# Replacements in a nanobody against a putative TetR family regulator

Target, a putative TetR family transcriptional regulator from Gordoniaceae: MVAQAQTRRRIKEIGRQMLLDEGYTAASIASIAEEAGFTTGAFYSNFTSKAQLTLEVLADLQQECQDELADILAAPADADVIDRLHTWCNRLLDSGWPRLELEFALSIRGDDELVATEGDRNREAVNGLAPLIAERLPVPSTGPFAAENVAEMILNMAFGIAVRNVIDPRVTADGIFESIRTVMSAQVADG

Starting nanobody, numbered sequentially along the chain: QVQLVESGGGLVQAGGSLRLSCAASRRTGSIKAMAWFRQAPGKEREFVAKIRWGSGYTTYGDSVKGRFTISRDKGKNTVYLQMDSLKPEDTAVYYCAATLSWTLLRGEEEVDYWGQGTQVTVSS

Co-folded model of the target and the binder:
């Protein structure tokens, strides 16, 4: 029904903003519903729980992230692409998304079904990143530097930066991109 | 789009066993979970079992726990329902369901694709 679809969309939109701004624990169902202009009953008519809403929000953010990355990587690898990636990564760190990912993962530990579902979503993040790597880098088809293993390394590093950034805002993507630019300069000079 | 093709339904004596199969027409990479629901005459459709496609994590309805087992074969794009110790109250049309969305698939509204259903009849 059109009215319920609009209500669900509005609750999800407001929930996304509040989850990113305040985090999983602090953003309550009551506050999300109120800010969206609805009752808690209207919330439960559309989402079985805050966890279900959060899962959908994180899935949307993951898809958007993959789409944005693919757009940036569509251009030839050069300093402009590296600068765009650098700015993009720091924007993601500032968005609240990595903190939300971490807080949700820790909050659901006692719910085996949610853990299994998030494990599947995490595997799909690797599967989404790996082809982008394979299109842009001369990676072997097997072994420790195959695209899926490089994707794993990138995601682990991104989580490490994000965790440290929560407690030390000086930890950003700047260091990684300084290293990337140094390697790219050495390769161009050699070639 | 996904087509779900069920098989394995039929007539069985109480206490017997039956195995349902549901083959998906597409790669399982877009399917997040598959499930079985059933509908007895005059009753609402009810959840039977579901499986997360990636991890294989399973969930069962209370009325079938310990008697039914859901499994999948990722290579064949197929989900199975092994039904043991069947009772007359298990008589229903059994529907295969799939979702392409990151939902827990706790209700019919979260199903993206339904099969046509297969009849299971358990005689006393």
């Amino acid at each position: 029904m059109v009215a319920q679809a609009q209500t669900r969309r509005r609750i999800k939109e407001i929930g996304r903003q509040m989850l990113l701004d305040e985090g999983y624990t602090a953003a309550s169902i009551a506050s999300i519903a109120e800010e969206a202009g609805f009752t808690t009953g209207a919330f439960y008519s559309n989402f079985t729980s805050k966890a279900q809403l959060t899962l959908e929000v994180l899935a949307d953010l993951q898809q958007e992230c993959q789409d944005e990355l693919a757009d940036i990587l569509a251009a030839p690898a050069d300093a402009d692409v590296i600068d765009r990636l650098h700015t993009w990564c720091n924007r993601l760190l500032d968005s609240g998304w990595p903190r939300l990912e971490l807080e949700f993962a820790l909050s659901i530990r006692g719910d085996d079904e949610l853990v299994a579902t998030e494990g599947d979503r995490n595997r799909e993040a690797v599967n989404g990143l790996a082809p982008l790597i394979a299109e842009r880098l001369p990676v072997p088809s097997t072994g420790p530097f195959a695209a899926e293993n490089v994707a794993e390394m990138i995601l682990n590093m991104a989580f490490g930066i994000a965790v440290r950034n929560v407690i030390d805002p000086r930890v950003t993507a700047d260091g990684i991109f300084e290293s990337i630019r140094t390697v790219m300069s050495a390769q161009v000079a050699d070639g | 789009q996904v087509q779900l093709v069920e098989s394995g339904g039929g007539l069985v004596q109480a206490g017997g066993s039956l195995r349902l199969s549901c083959a998906a027409s597409r790669r399982t990479g877009s399917i997040k979970a598959m499930a079985w629901f059933r509908q007895a005459p005059g009753k609402e459709r009810e959840f039977v079992a579901k499986i997360r496609w990636g991890s294989g994590y399973t969930t069962y309805g209370d009325s079938v726990k310990g008697r039914f087992t859901i499994s999948r074969d990722k290579g064949k794009n197929t989900v199975y329902l092994q039904m043991d110790s069947l009772k007359p109250e298990d008589t229903a049309v059994y529907y295969c369901a799939a979702t392409l969305s990151w939902t827990l698939l706790r209700g019919e509204e979260e199903v993206d694709y339904w099969g046509q259903g297969t009849q299971v009849t358990v005689s006393s």

All structures and binding outcomes here are computed predictions, not measurements.

## Step 1. Binder positions 54 and 57

In CDR2, Gly54 changes to Tyr and Tyr57 to Gln. The glycine backbone hydrogen-bonds to target Asp120, while Tyr57 lies against target Asp112, Glu113 and Ala116. The variant's affinity is estimated to be far lower than that of the incumbent, the best design so far, which here is the starting nanobody. No reliable binding geometry emerges. Added bulk at 54 or loss of the ring at 57 could be responsible.

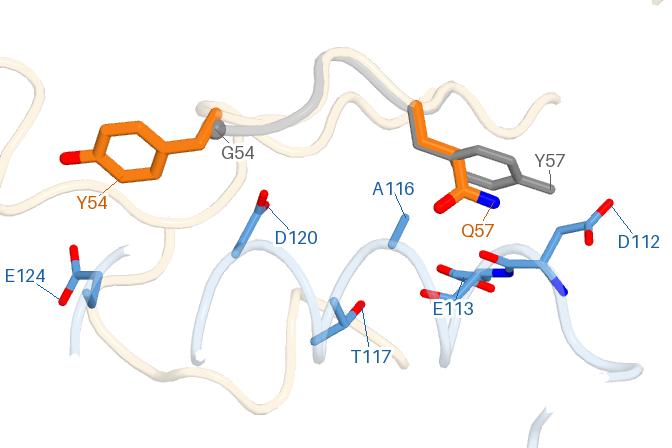
Gly54 to Tyr and Tyr57 to Gln, overlaid on the earlier pose, with old side chains gray, new ones orange and target residues, including Glu113, Ala116 and Asp120, blue. Dashes in these pictures mark polar contacts in a single prediction; the text counts only contacts that most of the models share.

## Step 2. Binder positions 102 and 110

The CDR3 replacements are Trp102 to Asp and Glu110 to His. Trp102 covers target Ala59, Thr117, Asp120, Arg121 and Glu124; Glu110 only grazes target Gln52. The prediction is a much looser binder, with no dependable placement on the target. Aspartate probably sacrifices a broad packing surface while bringing negative charge near two target carboxylates.

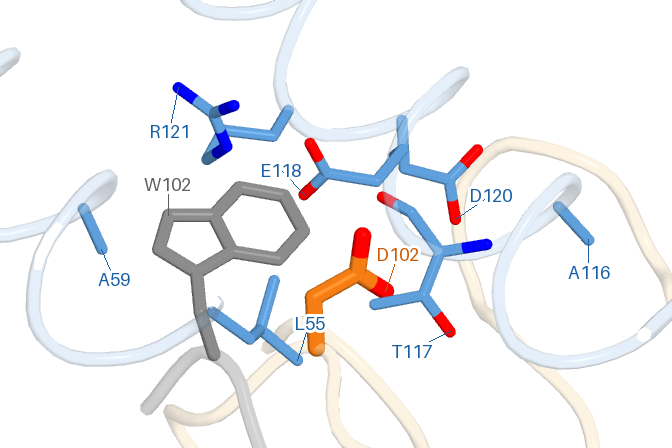
Trp102 to Asp, overlaid on the earlier pose beside target Ala59, Thr117, Asp120 and Arg121.

## Step 3. Binder positions 54 and 55

Gly54 changes to Lys and Ser55 to Asn. Both original residues hydrogen-bond to target Asp120 through their backbones. Predicted binding strength falls sharply, and the complex cannot be modelled with confidence. Although lysine complements aspartate in charge, this close backbone approach may leave little room for larger side chains.

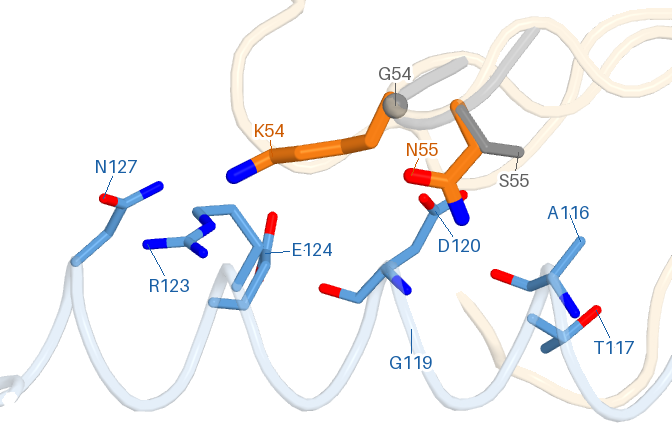
Gly54 to Lys and Ser55 to Asn, overlaid on the earlier pose near target Asp120, Arg123 and Glu124.

## Step 4. Binder positions 52, 57, 102 and 109

This step combines Arg52 to Leu, Tyr57 to Phe, Trp102 to Tyr and Glu109 to Asn. Arg52 rests on target Thr117, the two aromatics cover the patches described above, and Glu109 has no steady contact. Estimated affinity is higher than the incumbent's, and all four replacements are carried forward.

Leu52 packs against target Ala116 and Asp120, and Phe57 retains its predecessor's contacts. Tyr102 keeps the tryptophan's partners and adds a hydrogen bond to the backbone of target Asp120, while Asn109 brushes target Gln4, Arg8, Ser45 and Asn46. Binder Ser55 gains another hydrogen bond to target Asp120, and binder Thr59 packs and hydrogen-bonds with target Glu113. CDR2 may be seating more snugly, but no single replacement can be credited.

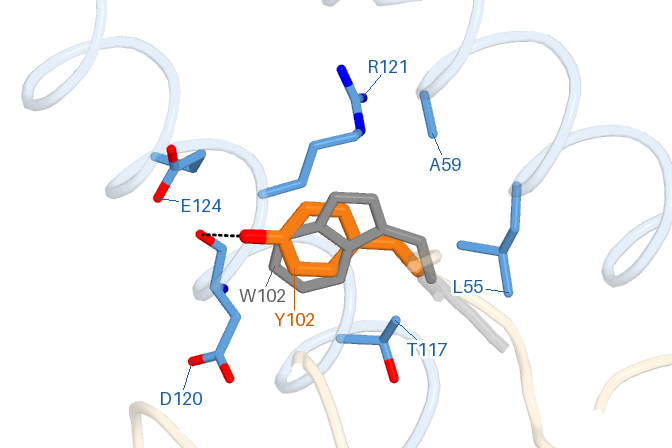
Trp102 to Tyr among target Ala59, Thr117, Asp120, Arg121 and Glu124.

## Step 5. Binder positions 52, 57, 102 and 109

Leu52, which touches target Ala116 and Asp120, changes to Met. Phe57 to Tyr, Tyr102 to Trp and Asn109 to Glu restore the starting residues at the other sites just described. The variant is expected to bind more loosely, so the incumbent stands.

Met52 touches target Thr117 in place of Ala116, and Tyr57 packs as before. Trp102 hydrogen-bonds to target Glu124 but loses target Thr117 and the bond to the Asp120 backbone. Glu109 makes no lasting contact, and binder Glu110 leaves target Gln52. Several small losses may add up.

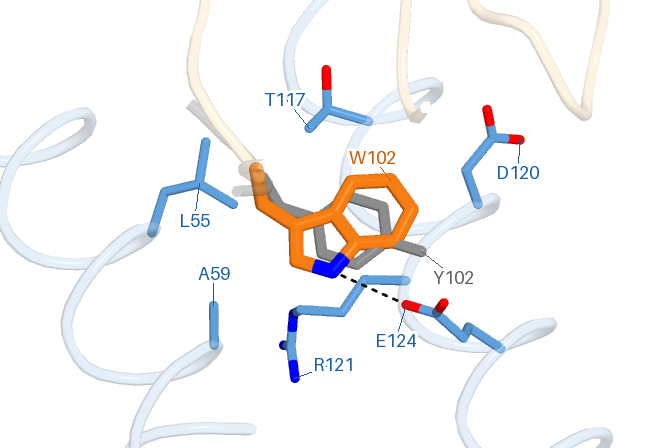
Tyr102 to Trp beside target Thr117, Asp120, Arg121 and Glu124.

## Step 6. Binder positions 54 and 55

The replacements are Gly54 to Ala and Ser55 to Ala. Both backbones bond to target Asp120, as does the serine side chain. Modelled binding weakens. Ala55 keeps its backbone bond but has no hydroxyl to offer, and Ala54 only skims the aspartate. Even small changes appear to loosen the hydrogen bonding around this carboxylate.

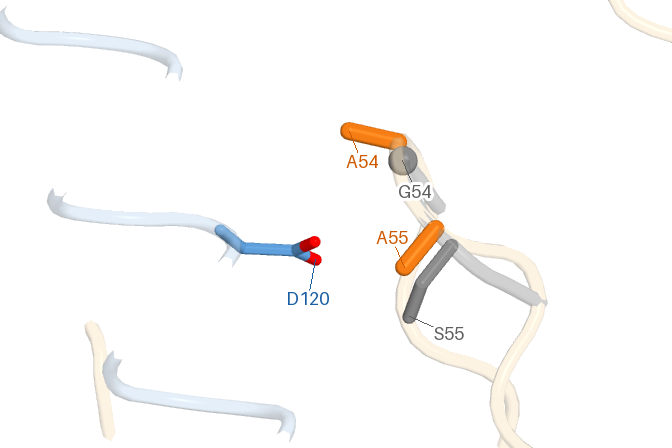
Gly54 to Ala and Ser55 to Ala beside target Asp120.

## Step 7. Binder positions 52 and 55

Leu52 changes to Glu and Ser55 to Asp. The leucine lies on target Ala116 and Asp120, and the serine hydrogen-bonds to that same aspartate. Affinity is estimated to be far below the incumbent's, and no credible complex results. Repulsion between the new carboxylates and target Asp120 is a likely cause.

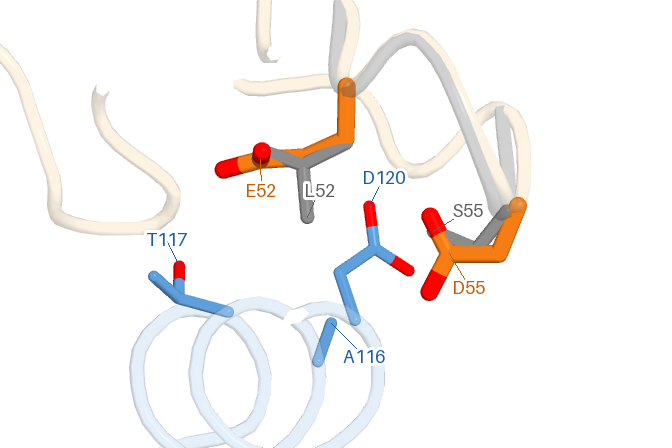
Leu52 to Glu and Ser55 to Asp, overlaid on the earlier pose near target Ala116, Thr117 and Asp120.

## Step 8. Binder positions 104 and 105

In CDR3, Leu104 changes to Tyr and Leu105 to Ala. Leu104 sits among target Gln52, Leu55, Glu113 and Leu114, with a backbone hydrogen bond to that glutamine, which Leu105 touches only lightly. A looser binder is predicted.

Tyr104 packs and hydrogen-bonds with target Asp111 and keeps target Glu113 and Leu114, but loses target Gln52 and Leu55. Ala105 grazes target Thr48 and Gln52. The longer ring probably fits this partly hydrophobic site less well than leucine.

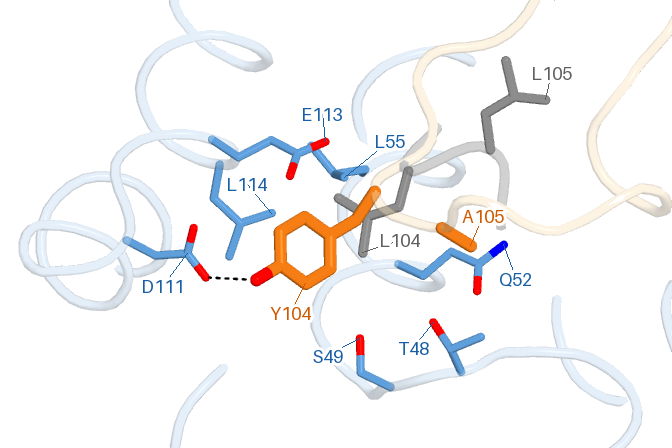
Leu104 to Tyr and Leu105 to Ala near target Gln52, Leu55, Asp111 and Leu114.

## Step 9. Binder positions 52 and 102

Leu52 changes to Tyr and Tyr102 to Met. Both old residues touch target Asp120, the leucine also reaching target Ala116 and the tyrosine spanning target Ala59 to Glu124. Computed binding strength drops steeply, leaving the placement uncertain. A ring may crowd position 52, while methionine lacks the flat face and hydroxyl used at 102.

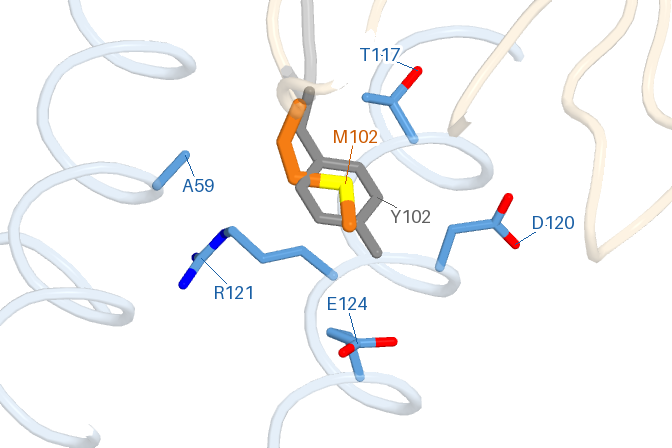
Tyr102 to Met, overlaid on the earlier pose near target Thr117, Asp120, Arg121 and Glu124.

## Step 10. Binder positions 52, 53, 102 and 109

The replacements are Leu52 to Thr, Trp53 to Tyr, Tyr102 to Arg and Asn109 to Glu. Leu52 and Tyr102 pack around target Asp120, which Trp53 only brushes; Asn109 lightly touches the region of target Arg8. Estimated affinity is much lower than the incumbent's, with no trustworthy structure. Reduced packing at 52 and 102 is plausible, as is repulsion between the new arginine and target Arg121.

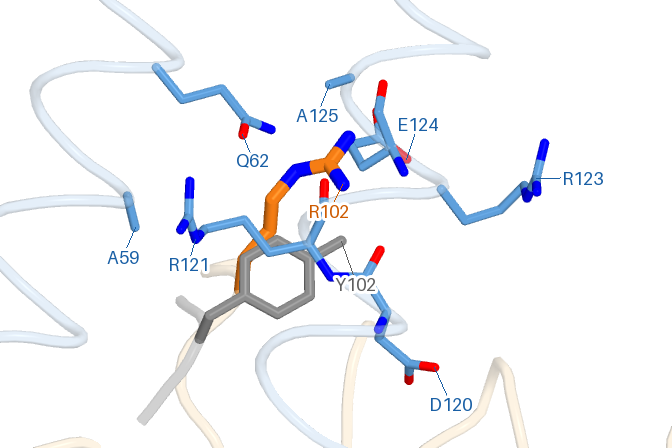
Tyr102 to Arg, overlaid on the earlier pose near target Asp120, Arg121 and Glu124.

## Step 11. Binder positions 50 and 106

Lys50 in CDR2 changes to Arg, and Arg106 in CDR3 to His. Each old residue forms a salt bridge with target Glu113. The variant is predicted to bind more tightly and becomes the incumbent.

Arg50 keeps its salt bridge, packs on the glutamate and adds a hydrogen bond to target Thr117. His106 exchanges its predecessor's salt bridge for a hydrogen bond and packing with target Glu113. The broad guanidinium group at 50 may help by linking two target residues, although neither replacement is tested alone.

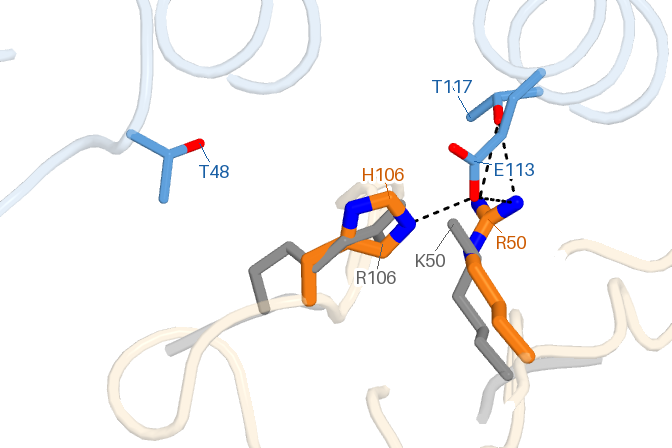
Lys50 to Arg and Arg106 to His with target Thr48, Glu113 and Thr117.

## Step 12. Binder positions 102 and 103

Tyr102 changes to Trp and Thr103 to Ile. In this incumbent, Tyr102 lies on target Thr117, Asp120, Arg121 and Glu124, hydrogen-bonding to the last, while Thr103 touches target Gln52 and Glu56. Predicted binding strength shrinks greatly.

Trp102 gains target Leu55 and Ala59 but loses target Thr117 and the hydrogen bond; Ile103 retains only target Glu56. In CDR2, Arg50, Leu52 and Thr59 lose contacts with target Thr117, Asp120 and Glu113, respectively. Extra bulk in CDR3 may therefore unseat the neighboring loop.

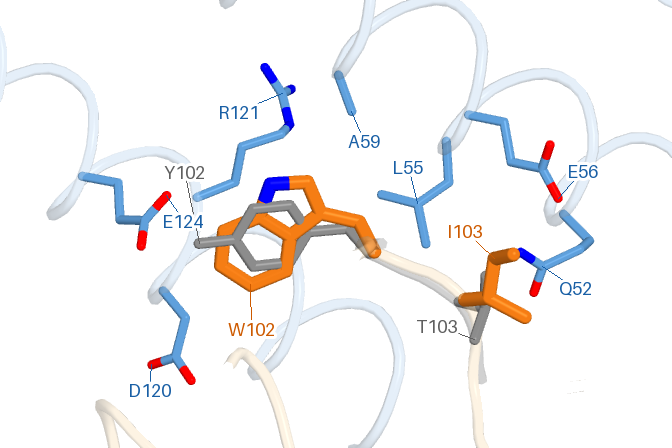
Tyr102 to Trp and Thr103 to Ile near target Gln52, Leu55, Glu56 and Asp120.

## Step 13. Binder positions 102 and 106

The replacements are Tyr102 to Gln and His106 to Met. The old residues pack and hydrogen-bond with target Glu124 and Glu113, respectively, and the tyrosine also covers target Thr117, Asp120 and Arg121. Affinity is estimated to be far lower than the incumbent's, and no convincing arrangement is found. Glutamine probably cannot match the ring's packing, and methionine cannot donate histidine's hydrogen bond.

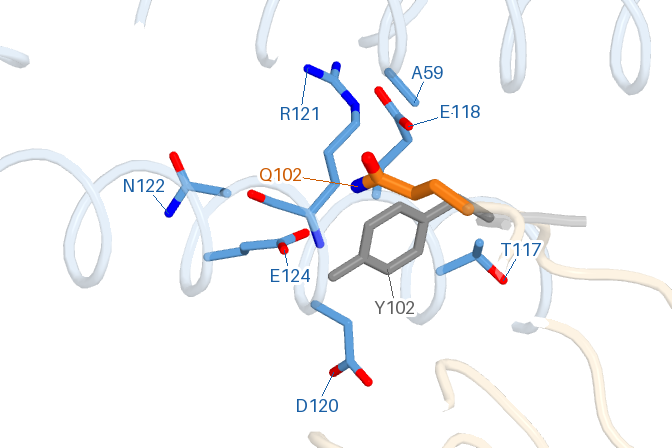
Tyr102 to Gln, overlaid on the earlier pose near target Thr117, Asp120, Arg121 and Glu124.

## Step 14. Binder positions 107 and 110

In CDR3, Gly107 changes to Leu and Glu110 to Asp. Gly107 has no steady contact, whereas Glu110 hydrogen-bonds to target Thr48 and rests on target Gln52. The prediction is a tighter binder, and both replacements are kept.

Leu107 packs on a target loop at Phe47 and Thr48. Asp110 forms a salt bridge with target Arg8 and a hydrogen bond with target Gln52, and binder Thr103 gains hydrogen bonds to target Gln52 and Glu56. Together these probably outweigh the like charges of Asp110 and nearby target Glu56, and the loss of a bond from binder Asn109 to the backbone of target Ser45.

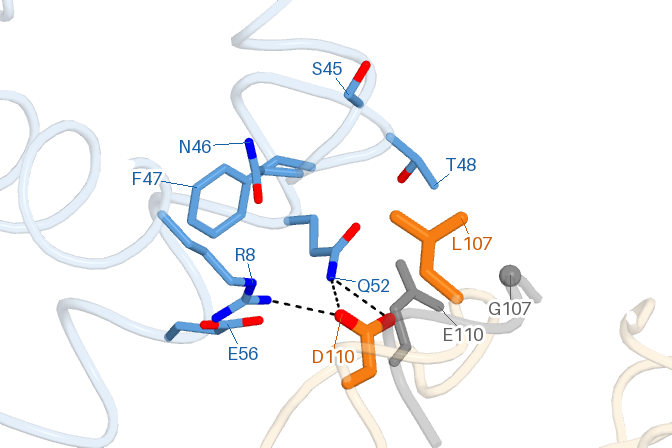
Gly107 to Leu and Glu110 to Asp with target Arg8, Phe47, Thr48, Gln52 and Glu56.

## Step 15. Binder positions 53, 54, 102 and 109

This step combines Trp53 to Ala, Gly54 to Glu, Tyr102 to Arg and Asn109 to Ser. Trp53 and Asn109 make only glancing contacts. Gly54 bonds to target Asp120, and Tyr102 packs broadly while bonding to that residue's backbone and to target Glu124. Modelled binding weakens greatly, with no well-defined complex. An acid beside target Asp120 and loss of the ring at 102 are both plausible causes.

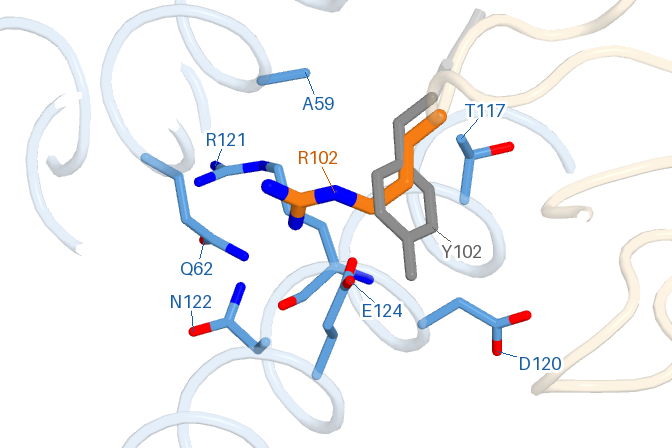
Tyr102 to Arg, overlaid on the earlier pose near target Ala59, Asp120, Arg121 and Glu124.

## Step 16. Binder positions 55 and 57

Ser55 changes to Asn and Phe57 to Val. The serine hydrogen-bonds to target Asp120, and the phenylalanine covers target Asp112, Glu113 and Ala116. Estimated affinity is far below the incumbent's, and the binding mode is unresolved. Valine may be too short to cover this helical surface, and asparagine may disturb the serine's bonding geometry.

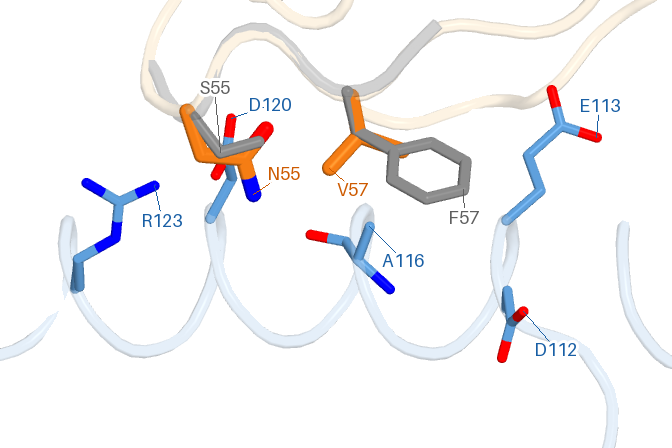
Ser55 to Asn and Phe57 to Val, overlaid on the earlier pose near target Asp112, Glu113, Ala116 and Asp120.

## Final design and what the predictions favor

The best design is that of step 14, which also carries the replacements from steps 4 and 11. Its interface is modelled with confidence, and it is predicted to bind far more strongly than the starting nanobody.

Final sequence: QVQLVESGGGLVQAGGSLRLSCAASRRTGSIKAMAWFRQAPGKEREFVARILWGSGFTTYGDSVKGRFTISRDKGKNTVYLQMDSLKPEDTAVYYCAATLSYTLLHLENDVDYWGQGTQVTVSS

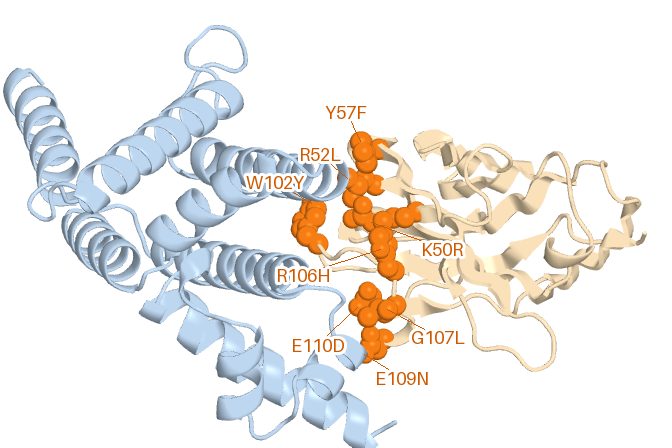
The final complex, with the target pale blue, the binder pale orange and side chains that differ from the start as orange spheres.

Because replacements come in groups, each positional preference is an inference. The predictions favor a binder that grips the acid-rich target helix from Asp112 to Glu124. Target Glu113 suits a positive charge and hydrogen-bond donors, supplied by binder Arg50, Thr59 and His106. Target Asp120 suits the close approach of small binder residues, Gly54 and Ser55, while target Glu124 pairs with binder Lys32 in CDR1.

For packing, the predictions favor leucine at binder positions 52 and 104 and aromatic rings at 57 and 102, with tyrosine at 102 adding hydrogen bonds. At the edge of the site, binder Leu107 covers target Phe47 and Thr48, Asp110 pairs with target Arg8, and Thr103 bonds to target Gln52 and Glu56.

They disfavor acidic binder residues near target Asp120, any side chain tried at 54, larger side chains at 55, loss of either aromatic ring, and added bulk across 102 to 104.